# Mutations in an antibody Fv designed against a lysozyme inhibitor

The target is the membrane-bound lysozyme inhibitor of c-type lysozyme from Pseudomonadota.

Target sequence (residues cited without a prefix): MRQMRQSRARSEGGAALLWALTLVTAGPSVAAAPWPFEGVWDCEVGTFTFTGSDYDSGEAPMPIVDIAPEGDTFTLTFEDDYQLSLAMNPDGTMTWFSPVSGDSFLCRRTP

Starting Fv (heavy chain H: and light chain L:, each numbered sequentially): VH: EVQLQQSGPELVKPGASVKMSCKASGYPFSNYDMHWVKQKPGQGLEWIGYIFPLNGKTKYNEKFKGKATLTSDKSSSTAYMELSSLTSEDSAVYYCARGTTMKYWGQGTLVTVSA VL: DIVMTQSPATLSVTPGDRVSLSCRASQSIDNYLHWYRQKSHESPRLLIKYVSTLLSGIPSRFSGSGSGSDFTLSINSVEPEDVGVYYCQNFNYDPLTFGSGTKLEIK

The two are predicted to dock like this:
């Protein structure tokens, strides 16, 4: 069950990105169609790696418990209800948003 | 699994400063906020603030601005709190607790401010 | 700041009693309300998150209800191990605030 109020974090100038569900993915039945956020990204504060099952900010992999797509925005849920919001931008960049700090990073895909 | 190990008790004089630590293990330290909570003997719980180690951002309860300073060291998975200009009102147990829900708590650091 | 008011301050009971602990917020916090228990000389332990969701390992005799500004933690058959101080917590707005606590003790 997705909570609309998870954006408790306060940011100094950012807008909270809003936005869950139980996902019945059709991704594997469409062969080789990974999530748009998968890859290795330069995200201002470090290199972040996303797979279909893990997020790694350079420390250790964090298993993704749930992926809630809403258009070009993906809400990833982790252990202890931690969440990230990933917005795919038209120019091929990705906006990473933390509900904890209210900050966002602009991420650029690395080869 | 997840453990938060806090530094030992401190006996300090009024006007001094103290810096305590909270060493985390069993989870990716930088991606979870670390909260600090004060409890005076026999009293309730008071939220001090948090640090998000990934980018070093902090948020403080207004009551503790100028009193508490939160820092972290990602390489050692350790969060720190420094209390300055100590008075008897600062005598308390201080806990660290990992967000989001404050599910995991350290064992507490007792600070006693005594003339 | 959101003031969390707990009542009663102390609740003296006999094992097997059904008890209810009250928590009121000074303004709506929706469902962002957590309950903790602190036993003597221990750290607080999270029992219930988001009003009604029990954490793993918490006995089913514990339950939570309420919304907005009026919340209740219930124990349907108190056991001696349930003694301690129970705190509710506002988790919706900064500063995060705790109630003053309800001490549960056995007669």
């Amino acid at each position: 069950m997705r909570q609309m109020r998870q954006s408790r974090a306060r940011s100094e100038g950012g807008a909270a990105l809003l936005w869950a569900l139980t996902l019945v993915t059709a991704g594997p039945s469409v062969a080789a169609a990974p999530w748009p956020f998968e890859g290795v990204w330069d995200c201002e504060v470090g290199t972040f790696t996303f797979t279909g099952s893990d997020y790694d900010s350079g420390e250790a992999p964090m298993p993704i418990v749930d992926i809630a797509p809403e258009g070009d925005t993906f809400t990833l849920t982790f252990e202890d209800d931690y969440q990230l919001s990933l917005a795919m931008n038209p120019d091929g960049t990705m906006t990473w948003f933390s509900p904890v700090s209210g900050d966002s990073f602009l991420c650029r895909r690395t080869p | 699994e997840v453990q938060l190990q806090q530094s030992g008790p401190e006996l300090v004089k009024p006007g001094a400063s103290v810096k305590m630590s909270c060493k985390a293990s069993g989870y990716p330290f930088s991606n979870y906020d670390m909260h600090w909570v004060k409890q005076k003997p026999g009293q309730g719980l008071e939220w001090i603030g948090y640090i998000f180690p990934l980018n070093g951002k902090t948020k403080y309860n207004e009551k503790f601005k100028g009193k508490a300073t939160l820092t972290s060291d990602k390489s050692s998975s350790t969060a720190y709190m420094e209390l300055s200009s100590l008075t008897s009102e600062d005598s308390a147990v201080y806990y660290c607790a990992r967000g989001t829900t404050m599910k995991y708590w350290g064992q507490g650091t007792l600070v006693t401010v005594s003339a | 700041d959101i003031v969390m008011t707990q009542s009663p301050a102390t609740l003296s009971v006999t094992p097997g009693d059904r008890v209810s602990l009250s928590c009121r917020a000074s303004q709506s916090i929706d469902n962002y309300l957590h309950w903790y228990r602190q036993k003597s000389h221990e750290s607080p332990r999270l029992l219930i998150k988001y009003v009604s969701t029990l954490l793993s390992g918490i006995p089913s005799r514990f339950s939570g209800s309420g919304s907005g500004s009026d919340f209740t933690l219930s124990i349907n058959s108190v056991e001696p191990e349930d003694v301690g101080v129970y705190y509710c917590q506002n988790f919706n707005y900064d500063p995060l605030t705790f109630g003053s606590g309800t001490k549960l003790e056995i007669k």

All structures and effects on binding described here are computed predictions, not measurements.

## The light-chain loops and CDR-H1

The L:p.Tyr93Arg substitution, in CDR-L3, is predicted to be neutral with respect to affinity for the target. Neither the aromatic ring nor the positively charged arginine makes a steady contact, so the position appears to contribute little. The starting Fv remains the best design so far, which is the parent and point of comparison for each mutant.

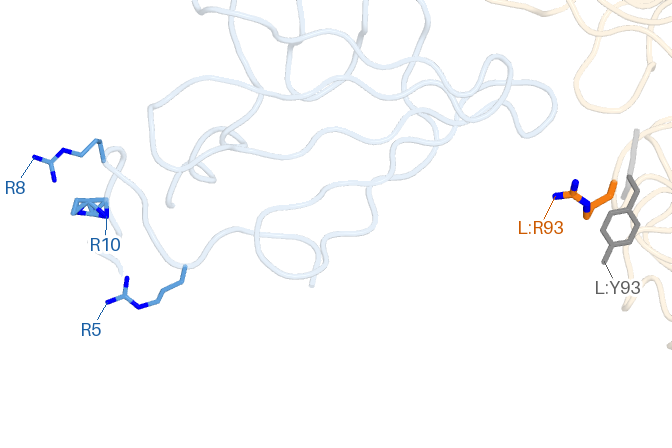
L:p.Tyr93Arg with target Arg5, Arg8 and Arg10; in the close-ups, the old side chain is gray, the new one orange and the target blue. Here and below, any dashes link polar atoms that lie close in one sampled model; some don't hold up in repeat predictions, and the text doesn't count them.

With L:p.Asn90Ser, the modelled binder holds the target about as firmly. One small polar residue replaces another in CDR-L3, and neither engages the target consistently. The mutation is not kept.

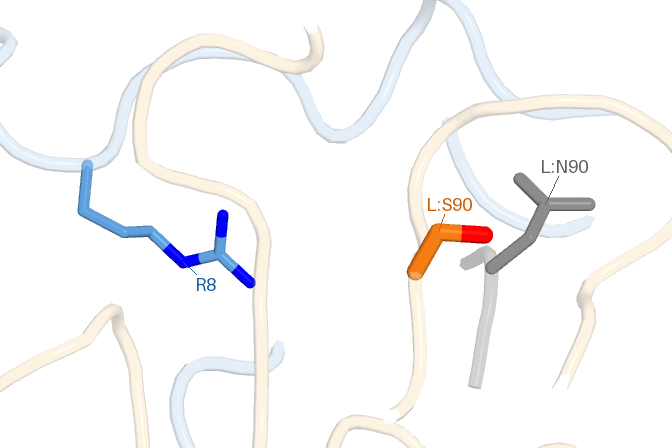
L:p.Asn90Ser with target Arg8.

Predicted affinity following L:p.Tyr93Trp is essentially unchanged. The larger ring only grazes Gln3, which apparently buries too little surface to matter, and L:Tyr93 stays.

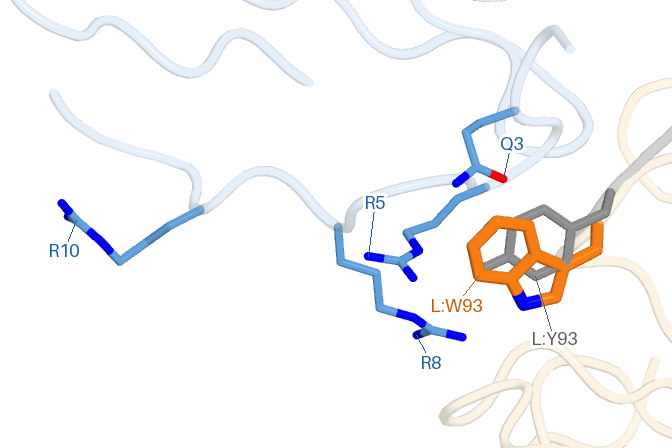
L:p.Tyr93Trp with target Gln3, Arg5, Arg8 and Arg10.

The H:p.Asp33Asn substitution, in CDR-H1, sharply reduces predicted affinity and is rejected. The aspartate rests against Val100, whereas the mutant cannot be placed on the target with confidence. Since the amide is nearly the same size, the lost negative charge may be responsible, although the aspartate forms no salt bridge with the target.

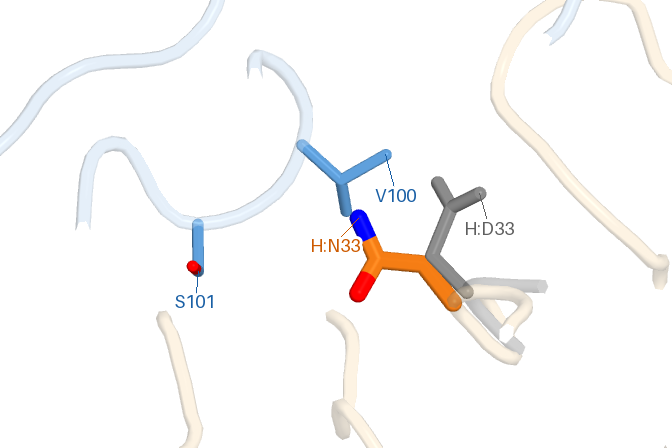
H:p.Asp33Asn, laid onto the earlier design's pose, with target Val100 and Ser101.

With L:p.Tyr32Met, in CDR-L1, the binder is expected to hold the target about as firmly. Methionine lies against Arg8, where tyrosine had no stable partner, but this contact near the target's N-terminus brings no evident benefit. The tyrosine is retained.

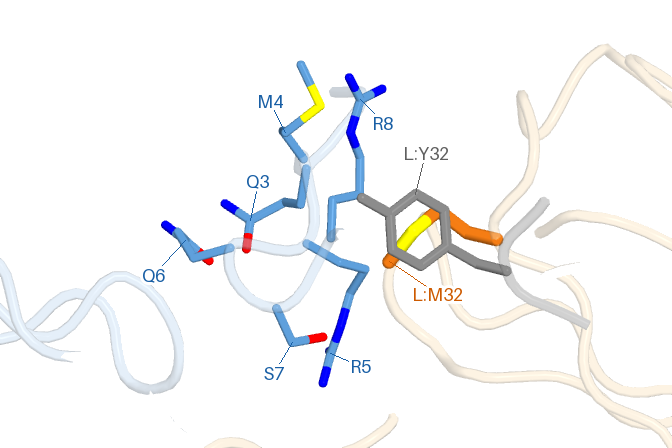
L:p.Tyr32Met with target residues Gln3 to Arg8.

## CDR-H1 and CDR-H2

Computed affinity following H:p.Pro28Phe turns out lower. Proline, in CDR-H1, packs against Met62, and phenylalanine extends that contact to Ala60, Pro61 and Pro63. However, H:Tyr50 loses its hydrogen bond to the Val100 backbone. The ring may disturb the fit, or the loop may need the rigidity of proline, which is kept.

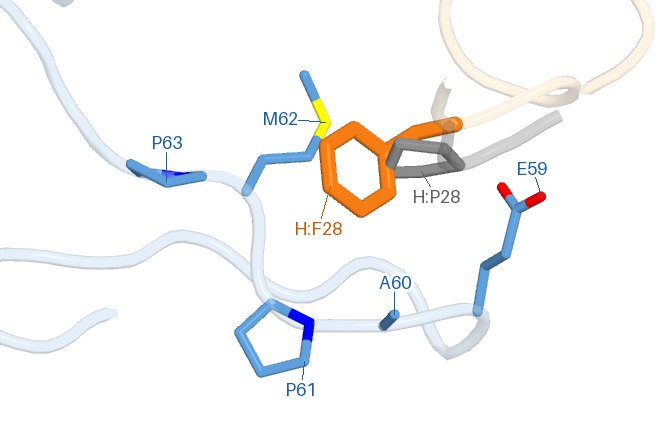
H:p.Pro28Phe with target residues Glu59 to Pro63.

The H:p.Asn31Asp substitution enhances predicted affinity, and this mutant becomes the best design so far. Asparagine hydrogen-bonds to Tyr55 and Ser57, packs against Tyr55 and Met62, and bonds through its backbone to Tyr82. Aspartate keeps only the Ser57 bond and the Met62 packing. A carboxylate can be a stronger acceptor for a serine hydroxyl, but the contacts alone do not explain the gain.

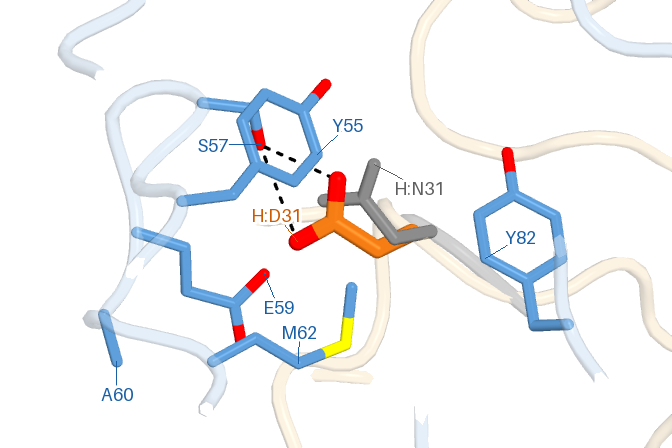
H:p.Asn31Asp with target Tyr55, Ser57, Glu59, Ala60, Met62 and Tyr82.

With H:p.Tyr27Phe, the modelled binder holds the target less firmly, and the mutation is dropped. Both rings merely brush Glu59, leaving no visible cause at the interface. The missing hydroxyl may help to support CDR-H1 itself.

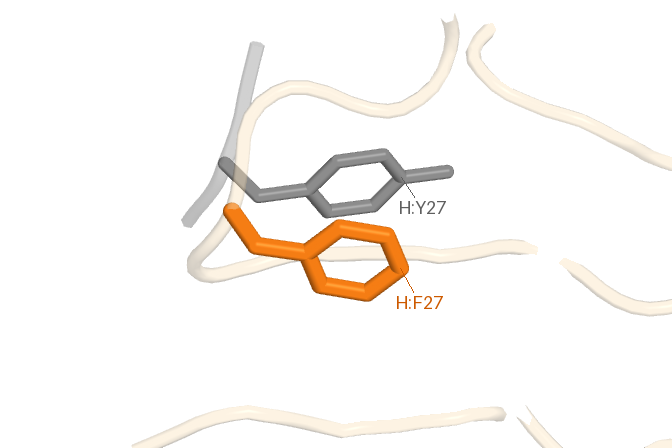
H:p.Tyr27Phe, with no target residue close enough to be drawn.

Predicted affinity following H:p.Leu54Phe, in CDR-H2, turns out much lower. Leucine sits against the aromatic strand residues Phe48 and Trp96. Phenylalanine keeps Phe48 and reaches Val45 and Phe105, but leaves Trp96, and the binder shifts. L:Tyr50 now touches Asp81, while the H:Lys57 salt bridge to Asp103 and the backbone bonds from H:Thr100 and H:Thr101 to Asp80 are lost. The ring seems too bulky for this hydrophobic patch, so leucine stays.

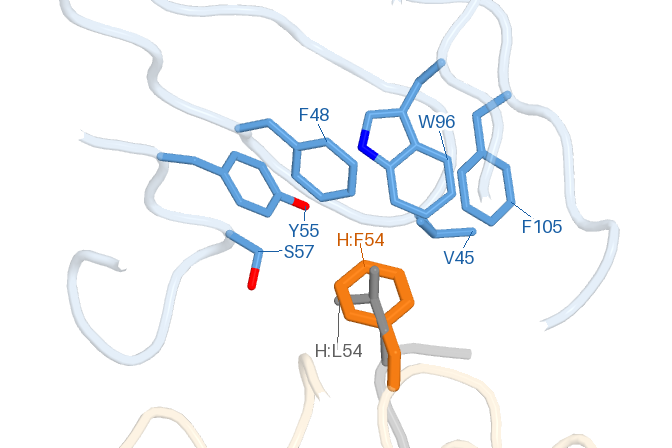
H:p.Leu54Phe with target Val45, Phe48, Tyr55, Ser57, Trp96 and Phe105.

The H:p.Pro28Tyr substitution greatly reduces predicted affinity and is discarded. Proline lies against Ala60 and Met62 in the parent, but the mutant has no reliable binding arrangement from which to read contacts. Taken with the phenylalanine mutant, this suggests that the position favors compact, rigid proline over an aromatic ring.

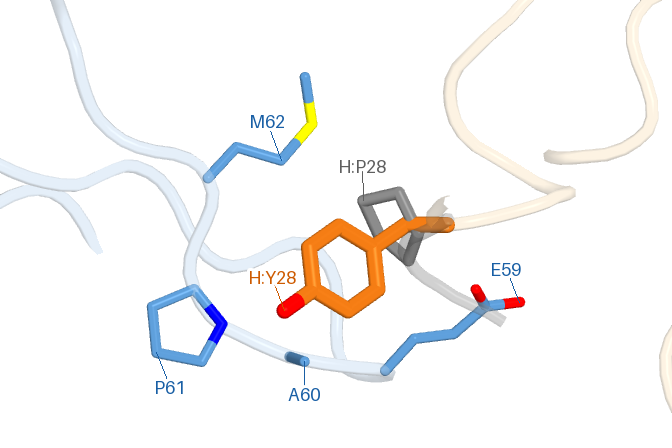
H:p.Pro28Tyr with target residues Glu59 to Met62.

With H:p.Asn55Ser, in CDR-H2, the binder is predicted to hold the target more firmly, and this mutant is now the best design so far. Serine preserves the hydrogen bond to Asp103 with a shorter side chain. H:Phe52 gains packing against Tyr82 and H:Leu54 against Val45, although the H:Lys57 salt bridge to Asp103 is lost. The smaller residue plausibly lets the loop settle closer to the hydrophobic surface.

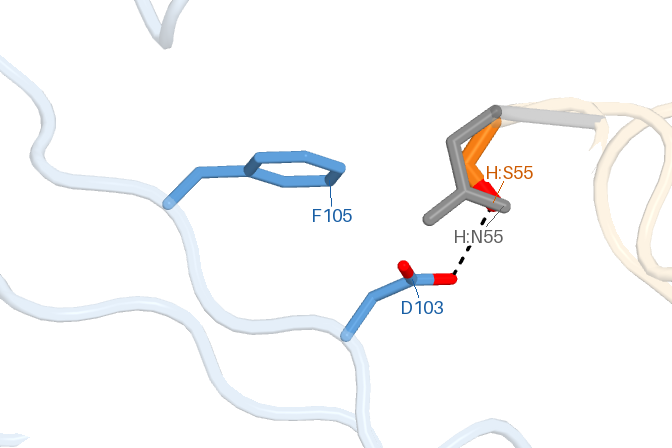
H:p.Asn55Ser with target Asp103 and Phe105, the old binder laid onto the new pose.

## The CDR3 loops

Computed affinity following H:p.Arg98His, in CDR-H3, turns out far lower. Arginine forms salt bridges with both Glu79 and Asp80, whereas histidine, shorter and mostly uncharged, makes no lasting contact. H:Thr100 gains packing against Asp80 and Asp81, but H:Thr101 loses its backbone bond to Asp80, H:Tyr32 and H:Phe52 lose packing, and H:Asp31 comes close to the like-charged Glu59. Arginine, which is retained, probably anchors the binder to this acidic stretch.

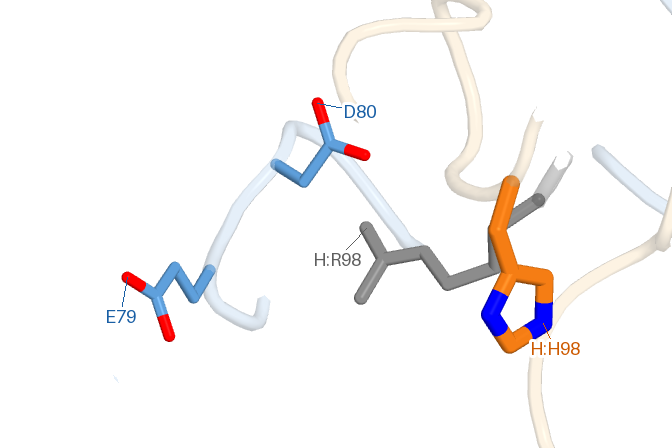
H:p.Arg98His with target Glu79 and Asp80.

The L:p.Phe91Pro substitution, in CDR-L3, is about neutral with respect to predicted affinity and is not adopted. Neither residue has a steady partner on the target. The binder nevertheless shifts, and Glu79 loses its packing with H:Tyr32 and its hydrogen bond with H:Tyr104, so these two contacts may be individually minor.

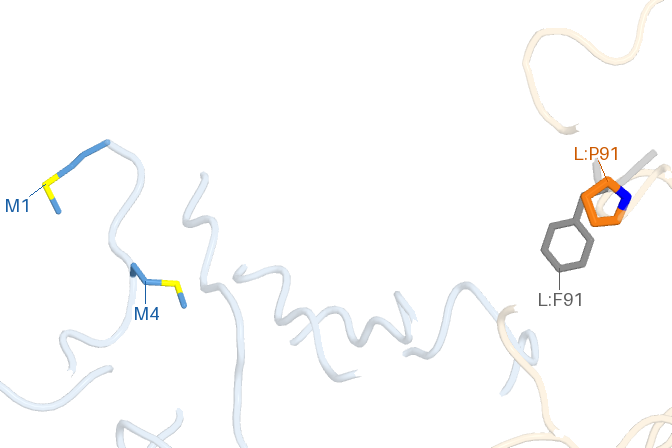
L:p.Phe91Pro with target Met1 and Met4.

## CDR-H2 at Ser101 and Asp103

With H:p.Phe52Ser, the modelled binder holds the target more firmly, making this the best design so far. The ring's packing against Tyr82, Trp96 and Ser101 gives way to a hydrogen bond with Asp103. H:Leu54 now reaches Phe105 and H:Asp33 meets Ser101, while H:Lys57 leaves Asp103 and moves its hydrogen bond from the backbone of Ser101 to that of Gly102. Removing bulk may allow the neighboring residues to fit better.

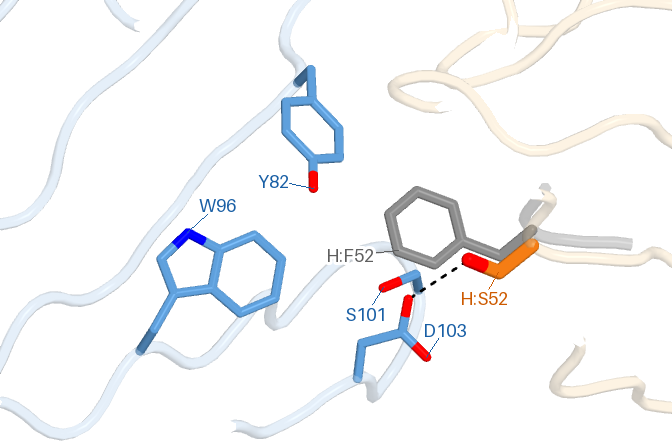
H:p.Phe52Ser with target Tyr82, Trp96, Ser101 and Asp103.

Predicted affinity following H:p.Ser52Pro is about the same. Proline cannot donate the hydrogen bond to Asp103 and instead packs against that residue and Ser101. H:Leu54 loses contact with Val45, and H:Lys57 loses its bond to Gly102. Because proline does as well as serine, small size seems to matter more here than the hydroxyl. Serine is carried forward.

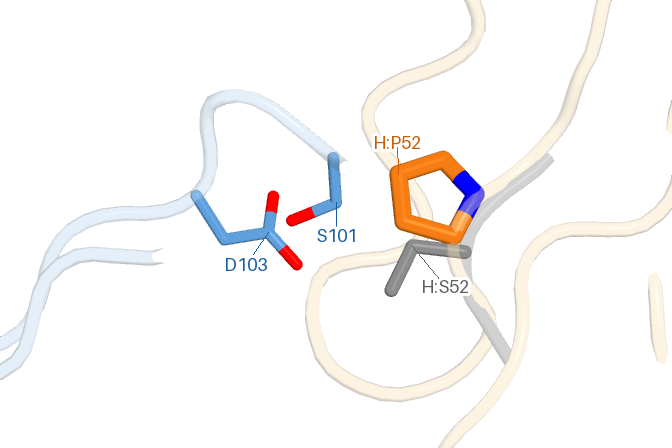
H:p.Ser52Pro with target Ser101 and Asp103, the old binder laid onto the new pose.

## CDR-H1 and CDR-H3 around Tyr82

The H:p.Tyr32Val substitution strongly reduces predicted affinity and is rejected. Tyrosine packs against Met62, Glu79 and Tyr82 and hydrogen-bonds to both the side chain and the backbone of Glu79. Valine reaches only Tyr82. The binder shifts, and although H:Asp31 regains contacts with Tyr55 and Tyr82, H:Pro28 leaves Glu59, and H:Tyr50 and H:Lys57 lose their bonds to the Ser101 and Gly102 backbone. The reach of the ring and its hydroxyl are both likely to contribute.

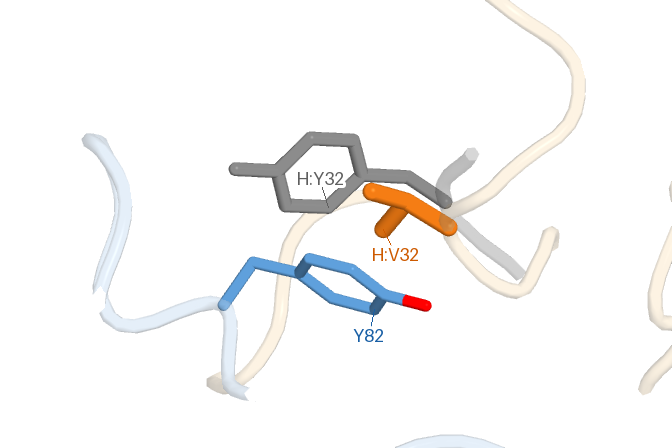
H:p.Tyr32Val with target Tyr82, the old binder laid onto the new pose.

With H:p.Gly99Asn, in CDR-H3, the binder is expected to hold the target less firmly. Glycine scarcely meets Asp80, whereas asparagine hydrogen-bonds to its backbone, and L:Tyr50 gains contact with Asp81. However, the adjacent H:Thr100 loses its hydrogen bonds to Asp80 and Tyr82. Glycine probably permits the loop shape that these bonds require, and it is kept.

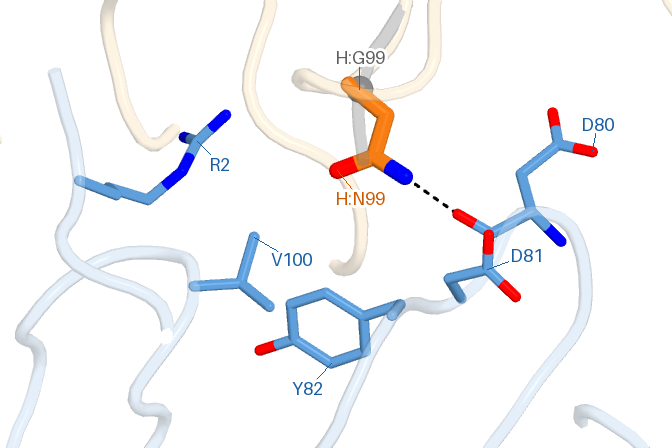
H:p.Gly99Asn with target Arg2, Asp80, Asp81, Tyr82 and Val100, the old binder laid onto the new pose.

Computed affinity following H:p.Asp33Glu is essentially unchanged, and aspartate stays. The longer glutamate gives up packing against Ser101 and only skims Tyr82 and Val100. Its tolerance, set against the loss seen with asparagine in an earlier background, suggests that charge matters more than the exact contact.

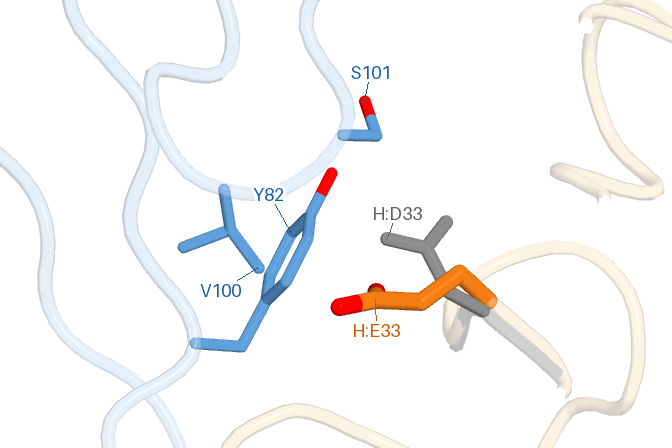
H:p.Asp33Glu with target Tyr82, Val100 and Ser101.

## What the target favors in a binder

The best design overall carries H:p.Asn31Asp/p.Phe52Ser/p.Asn55Ser and an unaltered light chain. It is predicted to bind far better than the starting Fv, with a confidently modelled interface.

Final sequence: VH: EVQLQQSGPELVKPGASVKMSCKASGYPFSDYDMHWVKQKPGQGLEWIGYISPLSGKTKYNEKFKGKATLTSDKSSSTAYMELSSLTSEDSAVYYCARGTTMKYWGQGTLVTVSA VL: DIVMTQSPATLSVTPGDRVSLSCRASQSIDNYLHWYRQKSHESPRLLIKYVSTLLSGIPSRFSGSGSGSDFTLSINSVEPEDVGVYYCQNFNYDPLTFGSGTKLEIK

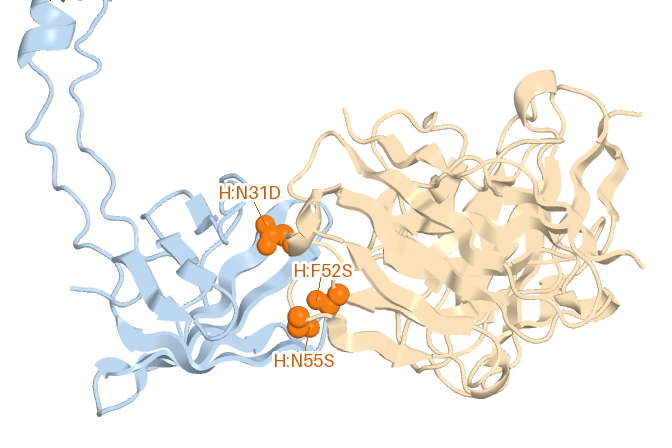
The final complex, with the target pale blue, the binder pale orange and the side chains that differ from the start as orange spheres.

The predictions favor an interface carried mainly by the heavy chain. The acidic stretch from Glu79 to Asp81 calls for long, positively charged side chains, above all H:Arg98, supported by H:Lys103 and the framework residue L:Lys49. Glycine at H:99 appears to let H:Thr100 and H:Thr101 hydrogen-bond along the same stretch.

In CDR-H1, the predictions favor proline at H:28 against the Glu59 to Met62 loop, aspartate at H:31 to accept a hydrogen bond from Ser57, and tyrosine at H:32 to span Met62, Glu79 and Tyr82. They also prefer tyrosine at H:27 and an acidic residue at H:33, for reasons the contacts leave open. In CDR-H2, leucine at H:54 suits the hydrophobic patch of Val45, Phe48, Trp96 and Phe105, flanked by small residues facing Asp103: serine or proline at H:52 and serine at H:55.

The changes to avoid, on these predictions, are aromatic rings at H:28, H:52 and H:54, an added side chain at H:99, loss of charge at H:33 or H:98, and trimming of the tyrosines at H:27 and H:32. The light-chain loop mutations tested offer no evident gain. Throughout, an extra local contact tends not to help when it costs established hydrogen bonds elsewhere in the interface.